The binder covers a mostly helical surface on a DUF1653 domain-containing protein from Selenomonas ruminantium. Two helical stretches of this target present a mix of small, nonpolar and polar side chains, and a 77-residue minibinder lays its β-strands against them.

Target sequence: MDWFKLEIYIPESHFSMLQSALQSVDAGHIGNYDSCLSYSRVKGTWRPLQGASPYNGTEGTVSEAEELKVEVNVSSDKLNSTLRAIRTVHPYEEPVINVIPLCAPREEVLMEEMKENQEQRRLLGAKYRRAIPQSGEVWHHFKNNEYKIVACPVMHTESQEIYCVYQALYGSYGIYCRPLDMFMSEVDHEKYPQAGQKYRFEKK

Starting binder: MKVSILKGKNGALIVLEKGKKRGFLALRKDSKGNWYINYFSSEIEKEEAYEALLKAAKKFLKEKGVEDIELLEKLSN

Structure prediction before any mutation:
Amino acid sequence: MDWFKLEIYIPESHFSMLQSALQSVDAGHIGNYDSCLSYSRVKGTWRPLQGASPYNGTEGTVSEAEELKVEVNVSSDKLNSTLRAIRTVHPYEEPVINVIPLCAPREEVLMEEMKENQEQRRLLGAKYRRAIPQSGEVWHHFKNNEYKIVACPVMHTESQEIYCVYQALYGSYGIYCRPLDMFMSEVDHEKYPQAGQKYRFEKK
Amino acid sequence: MKVSILKGKNGALIVLEKGKKRGFLALRKDSKGNWYINYFSSEIEKEEAYEALLKAAKKFLKEKGVEDIELLEKLSN
């Protein structure tokens, strides 16, 4: 559920009306608390231009007055009704209403991504009946070469096939990828009868 | 004269318009489940505005199945 902070600039004379309007649409409902809002006294300036119908002020003259800056949090499902309520009770022709999207705490986002990654790895490990490669591990190929895992699992966006990306620890240190099915597969001992490994790649 | 309603789960804002003048009546539900008038204000003559807004409020509450509509007026003032 997405959340927004609203900042509403309004003359103090209309605060009770604004508060009642916000309550009517349940803006500022946070957990087991409702009617949650904060406000501060501010000074604002404005100059009405030709064609304006200002609540306060004179055309061509910069005016100054004290106002309230009212702040309230609202969930996305209440945003439109809240904005309508504010505009309905607001005395200004062009009220200042800021709508600021709020982010989830970074820790919660990271924890959710970690859980999803762990579940995907668990399901793949169950499929192959052994742990899949993890970034930073060194794996031994049955032809006696070693490789460092760059990334696994990796999804090919077009084919949806899962790959393992690894770097040779010999020669030019090239980076390669292979379908995970092939990476996890057994050695064909008819073709390579002297191979001592069961699998083509084994974690060192 | 035009009446409109902004509806919430546990509240409503009822708006009366007469020309450029407006009147407002806000309804809210308390912790016991009883509805009450949380706010009333009007640029329109207050007896005229209150009667029209209250009529709309009672219609709204009837549609929600509220039984004690008469209690609404006792909680207002």

Every structure and every effect on binding described here is a prediction model's judgment, with nothing measured. Each candidate adds mutations to the baseline, the best binder so far.

## Candidate 1

With L13→I + Y39→F + S41→E, predicted binding is greatly reduced. In the starting design, binder L13 rests on target A21, binder Y39 covers target S16, M17 and S20, and binder S41 grazes target M17. The mutations move a branch point, remove a hydroxyl and add a charge. No reliable pose emerges to show which matters, and the baseline stays.

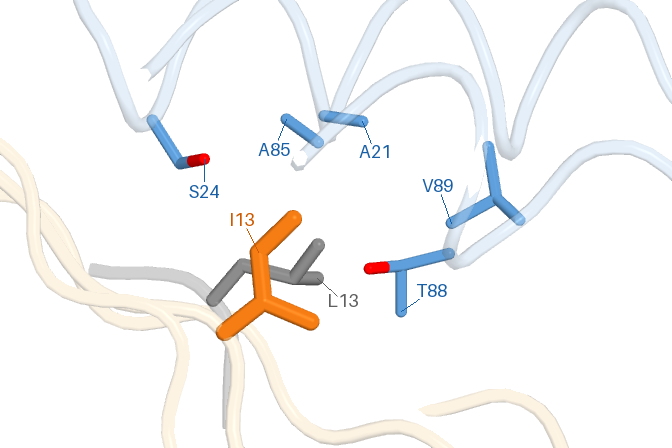
L13→I near target A21, A85 and T88, with the old side chain gray, the new one orange and target residues blue. Dashes in these pictures mark polar contacts in a single prediction; only those that persist from model to model count as bonds in the text.

## Candidate 2

R22→P + A26→L + R28→E + N38→H is computed to be very unfavorable. In the baseline, binder R22 hydrogen-bonds to the backbone of target T88, and binder A26 brushes target S20 and S24. Binder R28 and N38 hydrogen-bond to target Q23, and the arginine also bonds to target S35 and forms a salt bridge with target D34. The variant cannot be placed confidently. Proline may disrupt the strand, and glutamate may repel the aspartate.

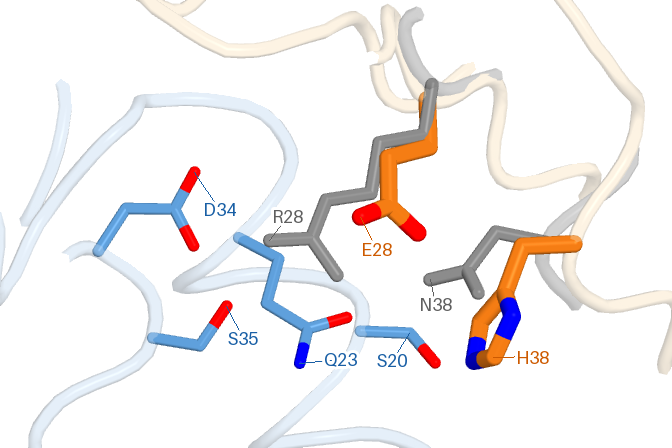
R28→E and N38→H overlaid on the baseline pose, near target Q23, D34 and S35.

## Candidate 3

Computed binding goes down sharply with S4→E + L6→Y + G8→R. Beforehand, binder S4 has no steady partner, binder L6 lies against target R84 and A85, and binder G8 skims target S24 and V25. Larger side chains might crowd this edge, but the new pose is too uncertain to tell.

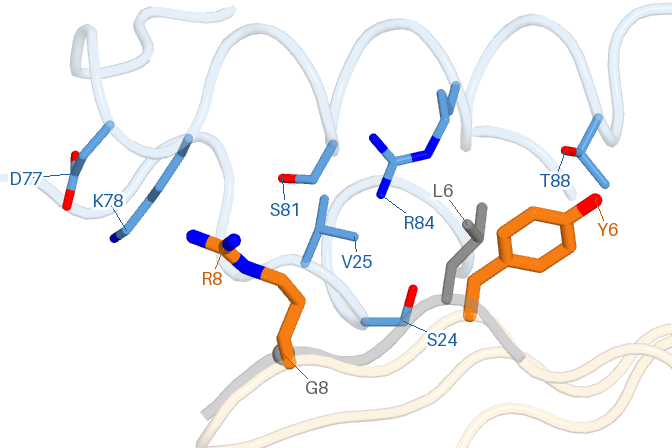
G8→R and L6→Y, with target S24, V25, S81 and R84.

## Candidate 4

The modelled interaction gets much weaker with A12→D + R22→Q + N38→Q. The original residues hydrogen-bond to target S24, T88 and Q23, respectively. Glutamine can also donate hydrogen bonds, but it is shorter than arginine and longer than asparagine. A mismatch in reach is plausible, though no dependable pose supports it.

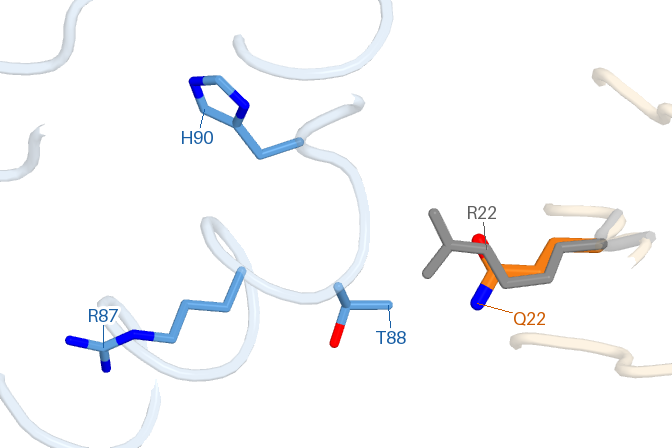
R22→Q superimposed on the baseline pose, beside target R87, T88 and H90.

## Candidate 5

G11→Y + A12→Y + R28→S is predicted to impair binding severely. Binder G11 and A12 sit by target S24, where two aromatic rings may not fit. Serine is also probably too short to replace the arginine's links to target Q23, D34 and S35. The model finds no convincing placement.

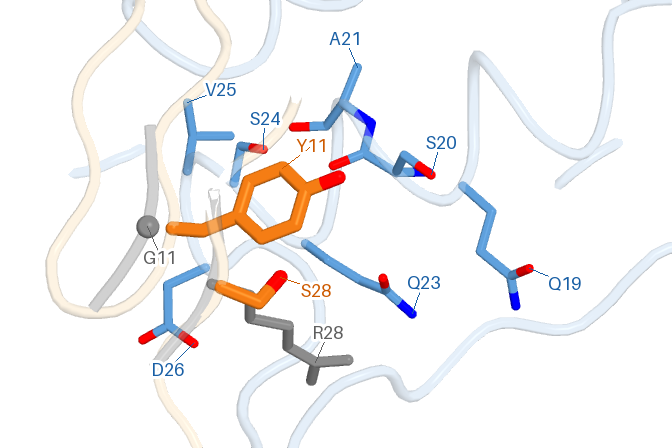
R28→S and G11→Y laid onto the baseline pose, near target Q23, S24 and V25.

## Candidate 6

For A12→E + L27→Q + N38→K, computed binding falls far below the baseline. All three positions start near target Q23 and S24, with binder A12 and N38 making hydrogen bonds and binder L27 only a glancing contact. Long polar replacements may fit poorly here, but the variant's pose is unresolved.

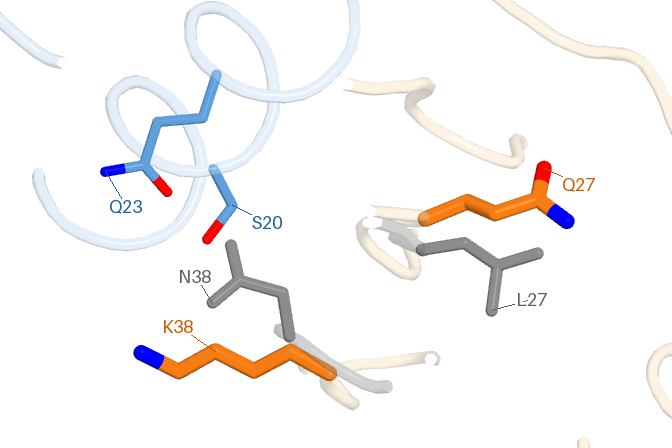
N38→K and L27→Q overlaid on the baseline pose, with target S20 and Q23.

## Candidate 7

Predicted binding is reduced by G11→A + F24→E + N38→T, and the binder adopts a different pose. The ring of binder F24 had covered target M17, T88 and V89, whereas the glutamate hydrogen-bonds to target S81 and forms a salt bridge with target R84. Binder A11 now meets target T88, and binder T38 has no steady partner. The new polar contacts apparently do not repay what is lost, so the starting design remains the baseline.

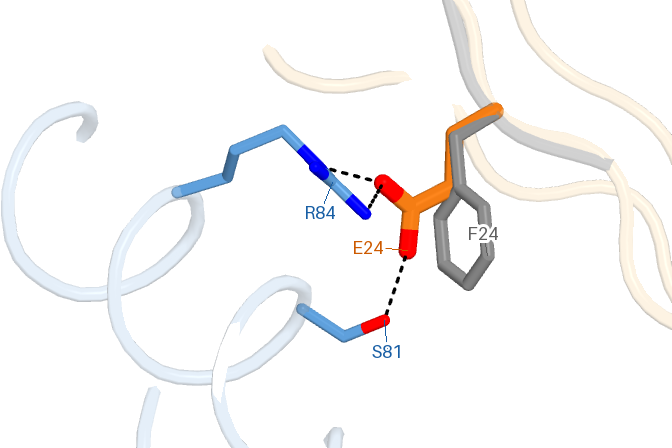
F24→E with target S81 and R84, the old binder laid onto the new pose.

## Candidate 8

With A26→I + S41→E + L75→I, predicted binding is improved. Where alanine only brushed the surface, binder I26 fits against target S20 and A21. Binder E41 leans on target M17, while binder position 75 makes no steady contact. Small target residues leave room for a larger nonpolar partner, so filling that space is a likely source of the gain.

Contacts shift elsewhere too. Binder S4 and G8 gain hydrogen bonds to target R84 and S24, respectively, and binder L13 reaches target T88. Binder A12 loses its bond to target S24, and binder R28 releases target D34 and S35. All three mutations enter the baseline.

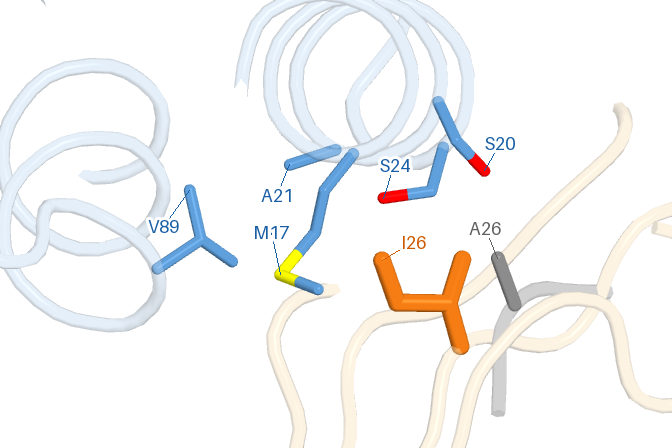
A26→I among target M17, S20, A21, S24 and V89.

## Candidate 9

K9→E + I26→A + K46→E + I75→L makes the modelled interaction much weaker. Binder A26 again only grazes target S20 and S24. Binder position 9 loses a faint contact with target D26, and positions 46 and 75 remain without partners. Binder A12 and R28 recover their starting bonds, while binder S4 and G8 lose their new ones and R22 loses one to target R87. Since binder E41 is still present, the result suggests that I26 matters more, without isolating it.

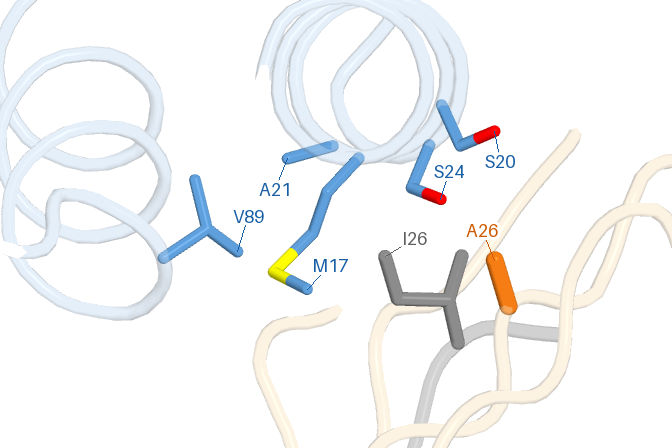
I26→A, facing target S20, A21 and S24.

## Candidate 10

Computed binding goes up with L6→I + L13→I + E43→K + E48→K. Binder I6 keeps target R84 and A85 and adds S81. Binder position 13 trades target T88 for A21 while retaining A85, and the backbone bond between binder G8 and target S24 disappears.

Isoleucine branches close to the backbone and favors strands, which may help it fit against these alanines. Neither lysine makes steady contact, although their charge could contribute. L13→I also appeared in candidate 1, so the fate of a group says little about each member. All four mutations are carried forward.

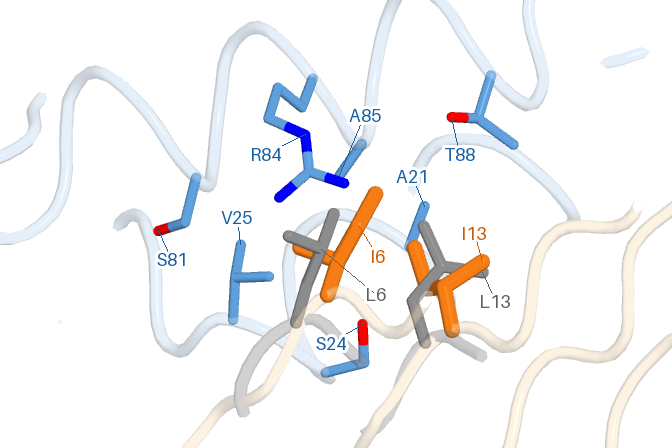
L6→I and L13→I, with target A21, S81, R84, A85 and T88.

## Candidate 11

I26→A + R28→Y + N38→S + Y39→F is computed to be strongly unfavorable. Binder position 26 loses its fit against target S20 and A21, and binder S38 lacks the hydrogen bond that asparagine makes to target S20 in this baseline. Binder Y28 keeps target Q23 but not S24, and new contacts from binder I13 and L27 to that serine do not compensate. Binder F39 retains the tyrosine's partners, making the missing hydroxyl a less likely cause.

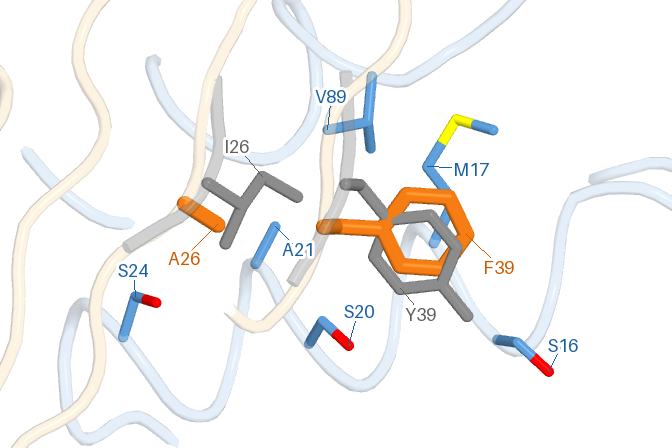
Y39→F and I26→A, beside target S16, M17, S20 and A21.

## Candidate 12

Predicted binding is essentially unchanged by G23→A + E41→S + K58→E + E70→K. Of these binder positions, only 41 has a steady contact, and serine loosens its hold on target M17. That contact appears dispensable, unless the other mutations offset its loss. The baseline is kept.

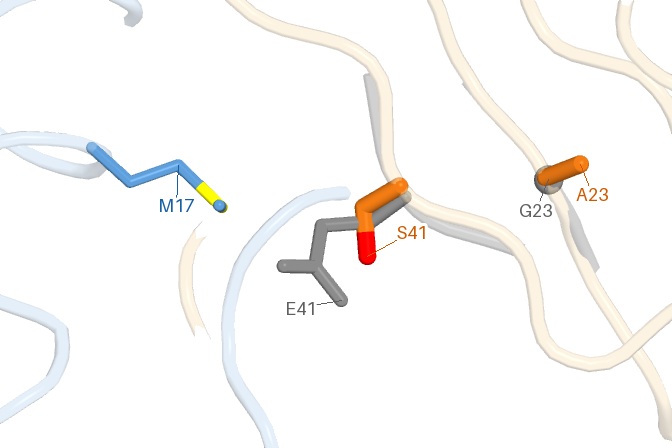
E41→S and G23→A, shown with target M17.

## Candidate 13

G8→H + F24→L + R28→Y sends computed binding steeply down. Histidine adds bulk where binder G8 approaches target S24 and V25. Leucine offers less surface than phenylalanine to target M17, T88 and V89, and tyrosine replaces a flexible arginine along target Q23 and S24. Without a trustworthy pose, any of these could be responsible.

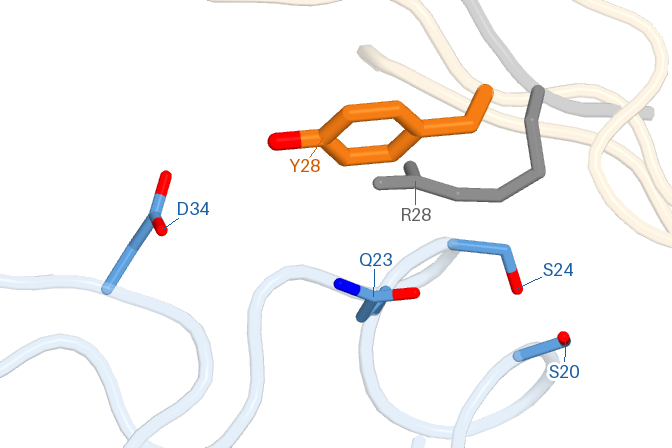
R28→Y near target S20, Q23, S24 and D34.

## Candidate 14

I6→E + F24→Y + I26→A is predicted to impair binding greatly. Binder E6 gains a salt bridge with target R84 but loses target S81, and binder R28 pairs with target D34 again. Meanwhile, binder Y24 and R22 no longer rest against target T88, binder I13 shifts from target A85 to V89, and binder A26 hardly reaches the surface. As in candidate 7, charge pairing seems a poor substitute for close nonpolar fit.

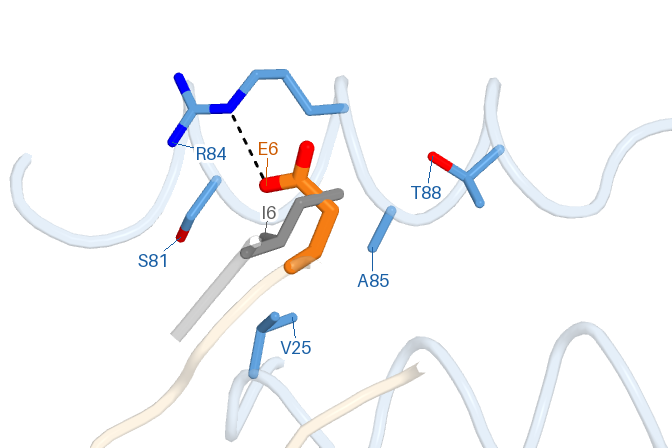
I6→E beside target S81, R84 and A85.

## Candidate 15

The modelled interaction becomes far weaker with R22→L + L27→N + R28→K. In the baseline, binder R22 hydrogen-bonds to the backbone of target R87 and T88, which a leucine side chain cannot do. The other two mutations alter the strand beside target Q23 and S24. No reliable pose is available to separate these effects.

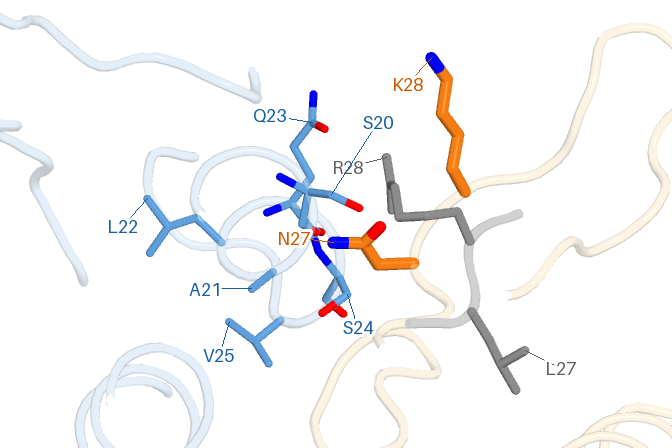
R28→K and L27→N superimposed on the baseline pose, near target S20, Q23 and S24.

## Candidate 16

With R22→K + F24→M + N38→L, predicted binding is heavily reduced, and the binder's placement is uncertain. Lysine keeps the charge but lacks the forked head that arginine offers the target backbone. Methionine brings no ring to target M17, T88 and V89, and the leucine side chain cannot hydrogen-bond to target S20. Preserving general character or size is apparently not enough in this combination.

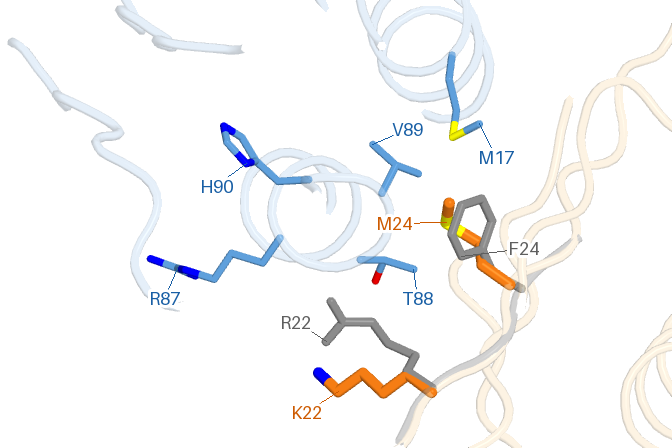
F24→M and R22→K overlaid on the baseline pose, with target M17, R87, T88 and V89.

## What this target wants

The best design is candidate 10, with predicted binding far better than at the start. It carries L6→I + L13→I + A26→I + S41→E + E43→K + E48→K + L75→I.

Final binder: MKVSIIKGKNGAIIVLEKGKKRGFLILRKDSKGNWYINYFESKIEKEKAYEALLKAAKKFLKEKGVEDIELLEKISN

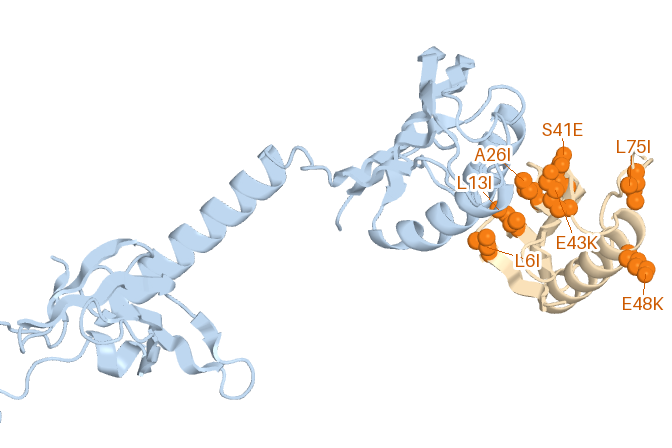
The final complex, with the target pale blue, the binder pale orange and side chains that differ from the start as orange spheres.

The predictions favor a nonpolar sheet face fitted against the target's small helical residues. Binder I26, over target S20 and A21, has the most consistent support: every candidate that restores alanine fares much worse, although each includes other mutations. Binder I6, I13 and V15 extend this face across target A21, S81, R84, A85 and T88. Aromatic rings at binder positions 24 and 39 both cover target M17.

Around that core, the predictions favor keeping binder R22 for the backbone of target R87 and T88, binder N38 for target S20, and binder R28 along target Q23 and S24. Binder position 41 appears to accept serine or glutamate. Because mutations always come in groups, the cautions are inferences: avoid shrinking binder I26, putting charge into the nonpolar face, replacing these polar rim residues, or adding bulk at binder positions 8, 11 and 12.